A lone tyrosine is the only aromatic residue in this site on a LysR family transcriptional regulator from Gammaproteobacteria. Nearby lie a loop, a short strand and a helix rich in charged and polar side chains. The binder is a nanobody, numbered sequentially along its chain. All structures and binding effects here are predictions, and nothing has been measured.

Target sequence: MKLHQLQALVASADSGSIRGAARQMELSQAAVTRALRELEQEQELPLLIRTPAGLGFTPYGKMLLAHARLVLNQLEQANMEMAGLRGLAEDQVKVAITPWLMLTVLPPAVMAFRKKMPKVKLE

Starting nanobody: QVQLQESGGGLVQAGGSLRLSCAVSGSISEIRIGGWYRQAPGKQREFVASIFSPRFIEYRDSVKGRFTISRDNAKNTVYLQMNSLKPEDTAVYYCNAQVYLDDPNGDEYDYWGQGTQVTVSS

Modelled complex:
């Protein structure tokens, strides 16, 4: 399964429709529909329920949706942490130390020079 | 736009076999879910079998082991092999399908056939 397929699944659940998912993702309805069809076909399980009343999810779709939310949340968290580290690397002269760096990584006397900076080490 | 045509119904003795076919036509790219329902006179329509993939097949408990659902994607056709038929299997059998349409904005809801009569005599 691919990340854009999980994104399409979550966006469809959050918006309640393919159209709403397409708007949220800034994609065409055809692109969202293709991602969801490919996901169902790859998993060989029906994930969606389409009715005139709206878009719903099978028990298999609900289970996968829960995992997809966890995966996307972890990706978002990782991206946020990497962005924070880029801010620290850019501001080395202005030591903007987070509390966890103060508590877990370096004693105050060493912090200015025990940096494994630049950020190559943090990748 | 989407049409379902059942065939293969008829009269059979108890213990006999029939094979139902459902051809799906129209502007579809493929069948998503194929299924069979049945309705006896004076009763509600009931689920018989469905197929999404070779790994995802569901049966009504009373037909497990006697009925086999299958599909031929090249022919857009769903089959129901009915073995060891009983008088209580007598009903009109309806094909049901959900499809992936060529138009991704089209209605991808359930489509129904007109039904085929299956009569199982004692």
């Amino acid at each position: 399964m691919k990340l854009h397929q999980l994104q399409a699944l979550v966006a469809s659940a959050d918006s309640g429709s393919i159209r709403g998912a397409a708007r949220q993702m800034e994609l065409s309805q055809a692109a969202v529909t293709r991602a969801l069809r490919e996901l169902e076909q790859e998993q060989e399980l029906p994930l969606l329920i389409r009715t005139p009343a709206g878009l719903g999810f099978t028990p298999y779709g609900k289970m996968l949706l829960a995992h997809a939310r966890l995966v996307l949340n972890q990706l978002e968290q990782a991206n946020m942490e990497m962005a924070g580290l880029r801010g620290l690397a850019e501001d080395q002269v202005k030591v903007a130390i987070t509390p966890w760096l103060m508590l877990t990584v370096l004693p105050p006397a060493v912090m200015a020079f025990r940096k494994k900076m630049p950020k190559v080490k943090l990748e | 736009q989407v049409q379902l045509q059942e065939s293969g119904g008829g009269l059979v003795q108890a213990g006999g076999s029939l094979r139902l076919s459902c051809a799906v036509s129209g502007s579809i790219s493929e069948i998503r879910i194929g299924g069979w329902y049945r309705q006896a006179p004076g009763k509600q329509r009931e689920f018989v079998a469905s197929i999404f993939s070779p790994r995802f097949i569901e049966y009504r408990d009373s037909v497990k082991g006697r009925f086999t659902i299958s599909r031929d994607n090249a022919k857009n056709t769903v089959y129901l092999q009915m073995n060891s038929l009983k008088p209580e299997d007598t009903a009109v059998y309806y094909c049901n399908a959900q499809v992936y349409l060529d138009d991704p904005n089209g209605d991808e809801y359930d489509y129904w056939g007109q039904g085929t009569q299956v009569t199982v005599s004692s």

Each design mutates the parent, the best nanobody so far, and its mutations are kept only if it outperforms that parent. Mutations always refer to the binder.

## A hydroxyl at 56

In CDR2, F56 rests against the target's L45, P46 and that tyrosine, Y60. What does F56Y do?

The modelled interface holds about level. Tyrosine touches the same residues, so the ring probably does the work while the hydroxyl adds little.

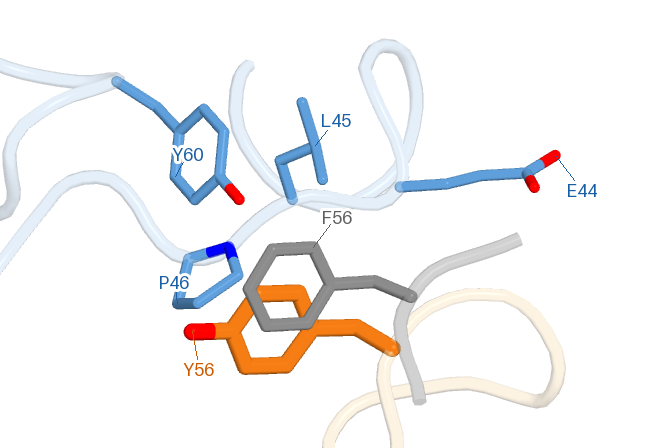
F56Y beside the target's L45, P46 and Y60, with the old side chain gray, the new one orange and target residues blue. Only one of the repeated predictions is pictured each time, with dashes for its possible hydrogen bonds; the text follows the consensus of the predictions, so the two can differ.

## Proline in CDR3

Y100 lies against the target's R37 and hydrogen-bonds to its E40. How does Y100P fare?

The modelled interface deteriorates, and the nanobody has no reliable placement. Proline lacks both the aromatic face and the hydroxyl, and it may also distort the loop.

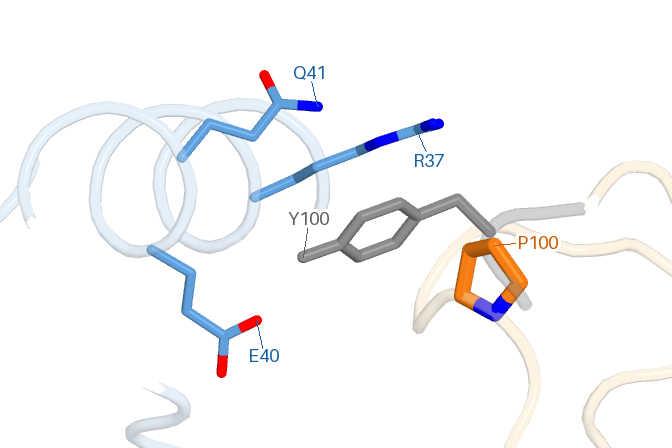
Y100P with the target's R37, E40 and Q41.

## Threonine at 108

CDR3's E108 only grazes the target's R50. What follows from E108T?

There is no real change in the modelled interface. T108 hydrogen-bonds to R50, and the binder's D107 gains a salt bridge to it. Exposed polar contacts may bring little because they replace bonds to water.

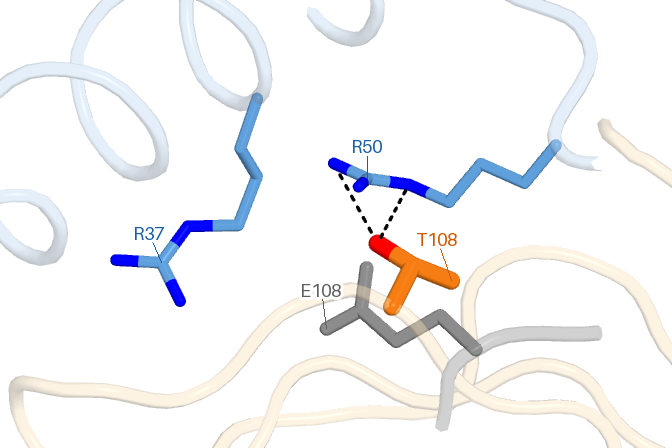
E108T near the target's R37 and R50.

## Across CDR1 and CDR2

E30 hydrogen-bonds to the target's Q41, while R32 forms a salt bridge with E40 and a hydrogen bond to the L48 backbone. I33 brushes P46, and F56 covers L45, P46 and Y60. What about E30D+R32Y+I33R+F56H?

This time the modelled interface deteriorates, with no dependable pose. Losing R32's charge is a plausible cause, but no mutation can be singled out.

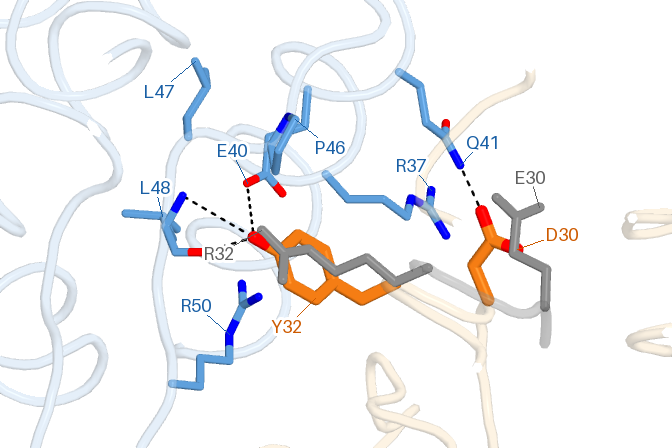
R32Y and E30D among the target's R37, E40, Q41 and L48.

## Leucine at 109

Y109 in CDR3 leans on the target's R50. Does Y109L make a difference?

The modelled interface stays much as it was. Leucine hardly reaches R50, which suggests that the ring's contact contributes little.

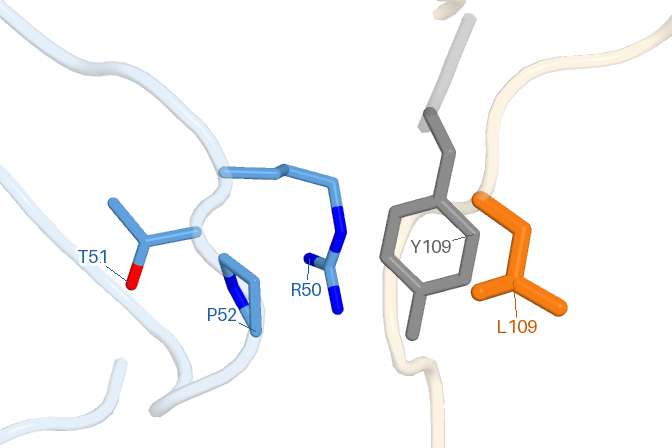
Y109L beside the target's R50, T51 and P52.

## Glycine at 101

L101 in CDR3 makes no consistent contact with the target. What happens with L101G?

Again the modelled interface is essentially unchanged. Glycine just skims the target's T33, and the leucine side chain appears dispensable.

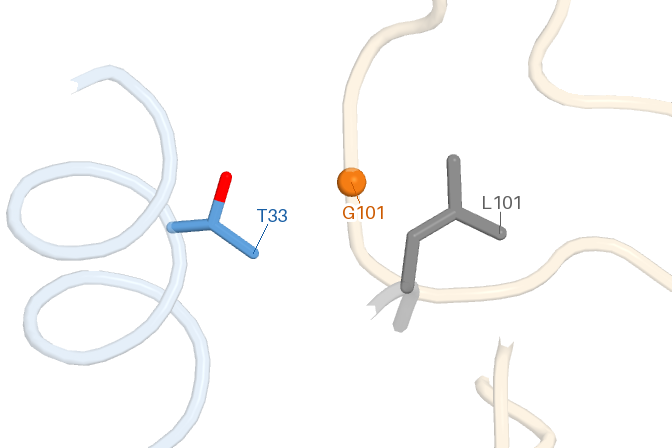
L101G near the target's T33, with the old binder laid onto the new pose.

## Across CDR2 and CDR3

F52 nestles against the target's E40, E44, L45 and P46, and Y100 engages R37 and E40. L101 has no regular partner, and E108 lightly touches R50. How does F52I+Y100L+L101V+E108D turn out?

The modelled interface deteriorates, and the pose becomes uncertain. Aliphatic side chains probably cannot fill in for the rings at 52 and 100, though the other mutations may contribute.

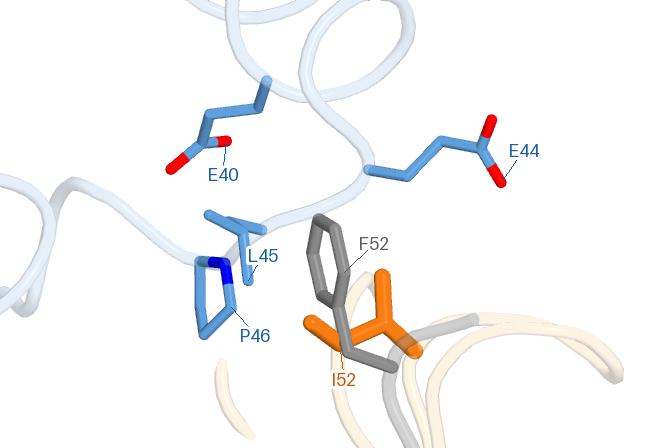
F52I against the target's E40, E44, L45 and P46.

## Isoleucine at 55

CDR2's R55 lies along the target's E44. What does R55I bring?

It improves the modelled interface, and this design becomes the parent. Isoleucine keeps the contact with E44. Arginine formed no salt bridge there despite the opposite charges, so a compact, less flexible side chain may cover the glutamate's carbon atoms at lower cost.

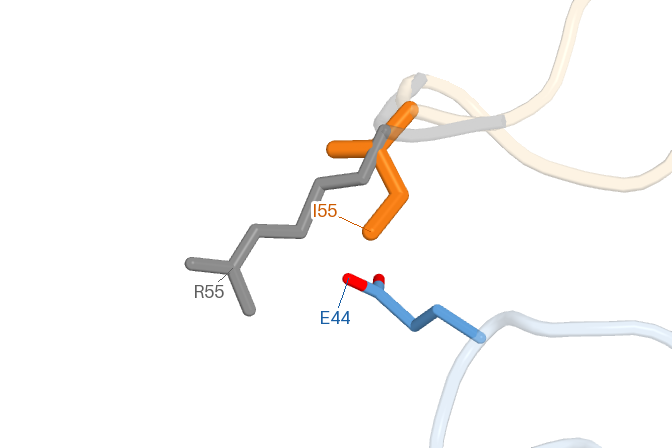
R55I next to the target's E44.

## Tryptophan at 108

In the new parent, E108 lies against the target's R50 and forms a salt bridge with it. What is the effect of E108W?

The modelled interface improves greatly, and W108 joins I55 in the parent. Tryptophan spreads over the target's L48, I49 and R50, with its backbone hydrogen-bonding to R50, and D107 takes up the salt bridge. The pose shifts, costing Y100 its bond to E40, P104 its contact with the target's A30, and Y109 its contact with T51.

D107 also paired with R50 under E108T, without benefit, so the broad ring covering the strand is the likelier source of the gain.

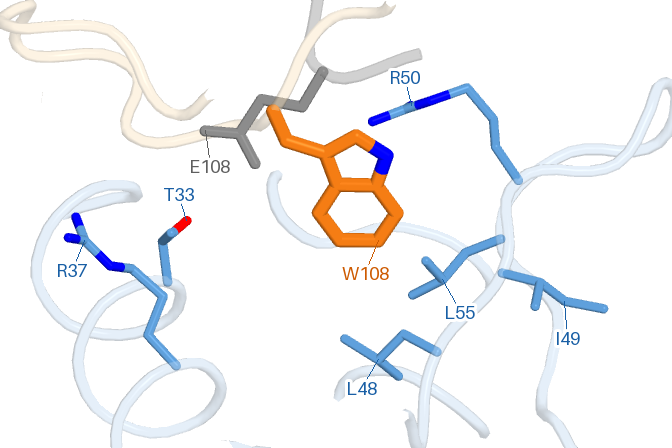
E108W with the target's L48, I49 and R50.

## Position 56 in a shifted pose

F56 still meets the target's L45, P46 and Y60. How does F56Y behave in this parent?

The modelled interface remains about even. The contacts are the same, and either ring seems to suit this mostly nonpolar patch.

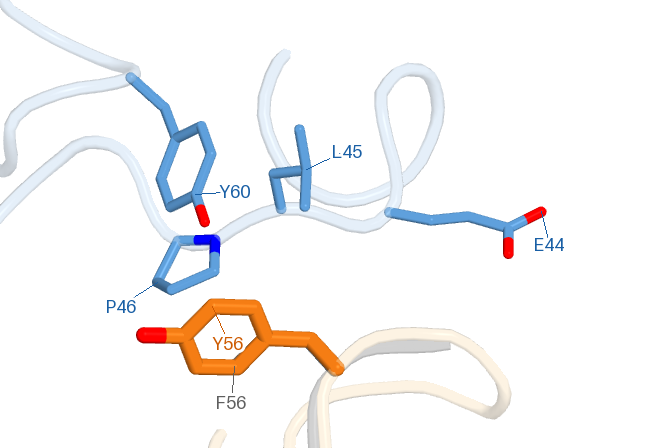
F56Y alongside the target's E44, L45, P46 and Y60.

## Across all three loops

R32 bonds to the target's E40 and L48 backbone, while S53 touches E44 and hydrogen-bonds to its backbone. D107 pairs with R50, and W108 covers L48 through R50. What comes of R32F+S53G+D107Y+W108Y?

The modelled interface deteriorates sharply, leaving no trustworthy pose. The design removes the charges facing E40 and R50, drops the serine hydroxyl and shrinks the ring at 108, and any of these could be responsible.

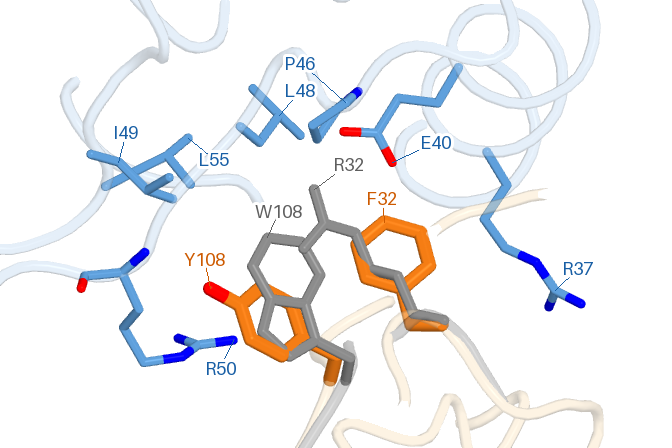
W108Y and R32F near the target's E40, L48, I49 and R50, with the variant laid onto the parent's pose.

## Positions 32, 53, 105 and 106

R32 and S53 hold the target's E40, L48 and E44 as before. In CDR3, N105 grazes Q29, A30 and T33, and G106 brushes T33. Where does R32G+S53L+N105V+G106P lead?

The modelled interface deteriorates severely, and the nanobody cannot be placed with confidence. As in the previous design, R32 and S53 are both replaced, which hints that their polar bonds matter. Proline could also strain CDR3.

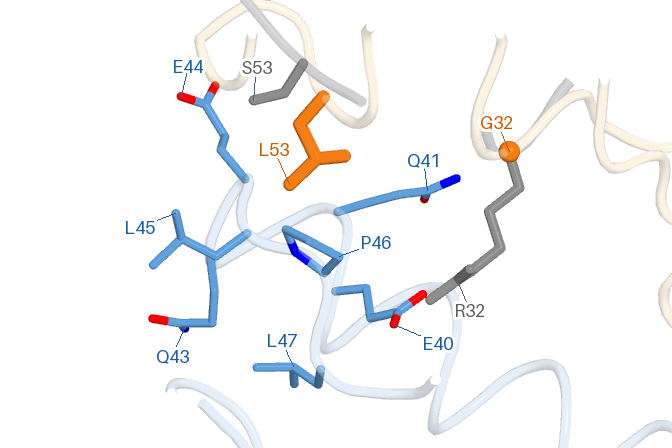
R32G and S53L by the target's E40, E44 and P46, with the variant laid onto the parent's pose.

## A hydroxyl at 52

F52 sits among the target's E40, E44, L45 and P46. What does F52Y change?

The modelled interface deteriorates. Tyrosine keeps those contacts and even adds a hydrogen bond to the E40 backbone, so the contacts alone do not explain the loss. The hydroxyl may crowd a snug site or be costly to bury.

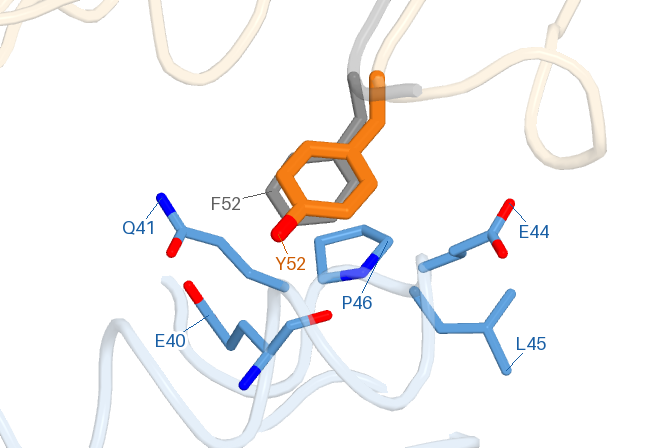
F52Y amid the target's E40, Q41, E44, L45 and P46.

## Positions 33, 56, 105 and 110

In this parent, neither I33 nor D110 touches the target consistently. F56 covers the target's L45, P46 and Y60, and N105 skims Q29, A30 and T33. How does I33R+F56Y+N105V+D110A do?

The modelled interface improves, and all these mutations pass into the parent. R33 reaches P46, while V105 rests on Q29 and hydrogen-bonds to T33 through its backbone. Y56 keeps the old contacts, and A110 gains none.

Since F56Y alone was neutral, the new contacts at 33 and 105 are plausible contributors, although removing D110's charge might also help. I33R and N105V each appeared in a rejected design, showing that a combination can hide what its members do.

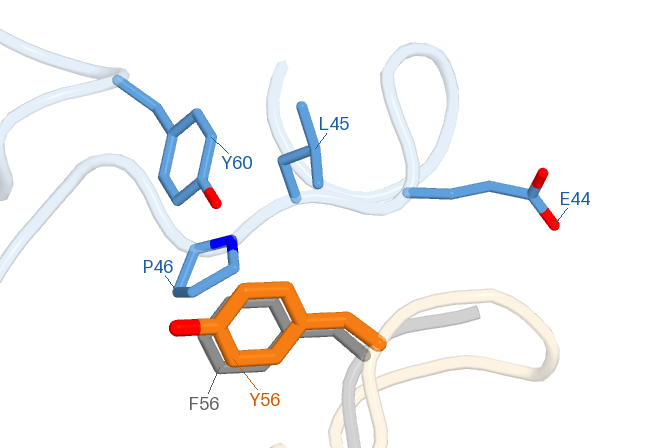
F56Y, one of this design's mutations, with the target's L45, P46 and Y60.

## Positions 30, 33, 56 and 105

E30 now lies against the target's R37, forming a salt bridge with it and a hydrogen bond to Q41. R33 touches P46, Y56 covers L45, P46 and Y60, and V105 meets Q29 and T33. What results from E30G+R33Y+Y56H+V105D?

The modelled interface deteriorates. Y33, H56 and D105 retain their predecessors' contacts, but G30 only brushes R37. The binder's S29 gains a backbone hydrogen bond to R37, and W108 loses touch with I49. The loss of E30's bonds is the most visible explanation, though it is not tested alone.

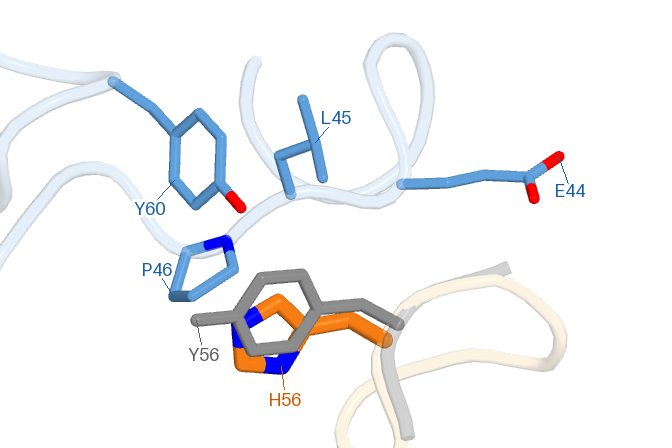
Y56H facing the target's L45, P46 and Y60.

## Valine at 104

P104 in CDR3 makes only a glancing contact with the target's A30. How much does P104V matter?

The modelled interface deteriorates markedly. V104 finds no steady partner. V105 gains contact with A30 but loses its backbone bond to T33, while R33 slips off P46 and W108 no longer lies against R50. Such scattered losses suggest that proline holds CDR3 in a shape that positions other residues.

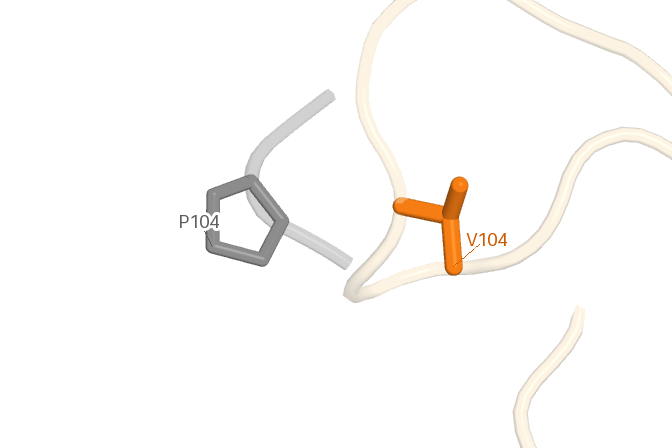
P104V with the old binder laid onto the new pose and no target residue close enough to draw.

## Positions 33, 52, 100 and 105

R33 touches the target's P46, and F52 sits against E40 and E44 through P46. Y100 contacts R37 and again bonds to E40, while V105 meets Q29 and T33. What does R33Y+F52L+Y100V+V105T produce?

The modelled interface deteriorates steeply, and no credible pose emerges. Once more, aliphatic residues replace the rings at both 52 and 100. That makes those positions the leading suspects without separating their roles.

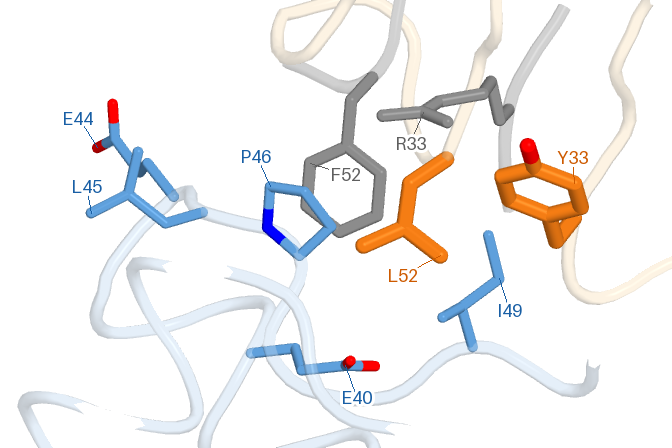
F52L and R33Y near the target's E40, E44, L45 and P46.

## What this target wants

The best design carries I33R+R55I+F56Y+N105V+E108W+D110A. Its modelled interface is greatly improved over the start and is predicted with confidence.

Best nanobody: QVQLQESGGGLVQAGGSLRLSCAVSGSISEIRRGGWYRQAPGKQREFVASIFSPIYIEYRDSVKGRFTISRDNAKNTVYLQMNSLKPEDTAVYYCNAQVYLDDPVGDWYAYWGQGTQVTVSS

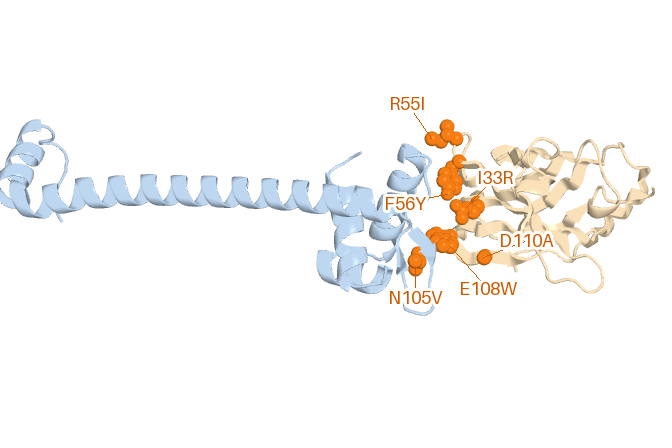
The whole complex, with the target pale blue, the binder pale orange and side chains that differ from the start as orange spheres.

The predictions favor tryptophan at 108 over the target's strand and isoleucine at 55 against E44. They also favor phenylalanine at 52 beside the target's loop, tyrosine at 100 between R37 and E40, and proline at 104, probably for loop shape. Either phenylalanine or tyrosine serves at 56, against L45, P46 and Y60.

Around these, the favored design matches the target's charges, with E30 facing R37, R32 facing E40 and D107 facing R50. S53 bonds to the E44 backbone, and R33 and V105 add contact with P46 and Q29. Support for these choices comes only from contacts and combined mutations. Positions 101 and 109 looked tolerant in the starting design.

The predictions argue against tyrosine at 52, proline at 100, valine at 104, and combinations that remove R32 or the rings at both 52 and 100. An extra hydrogen bond is no guarantee of better predicted binding here, and the clearest gains come from nonpolar side chains laid against the target.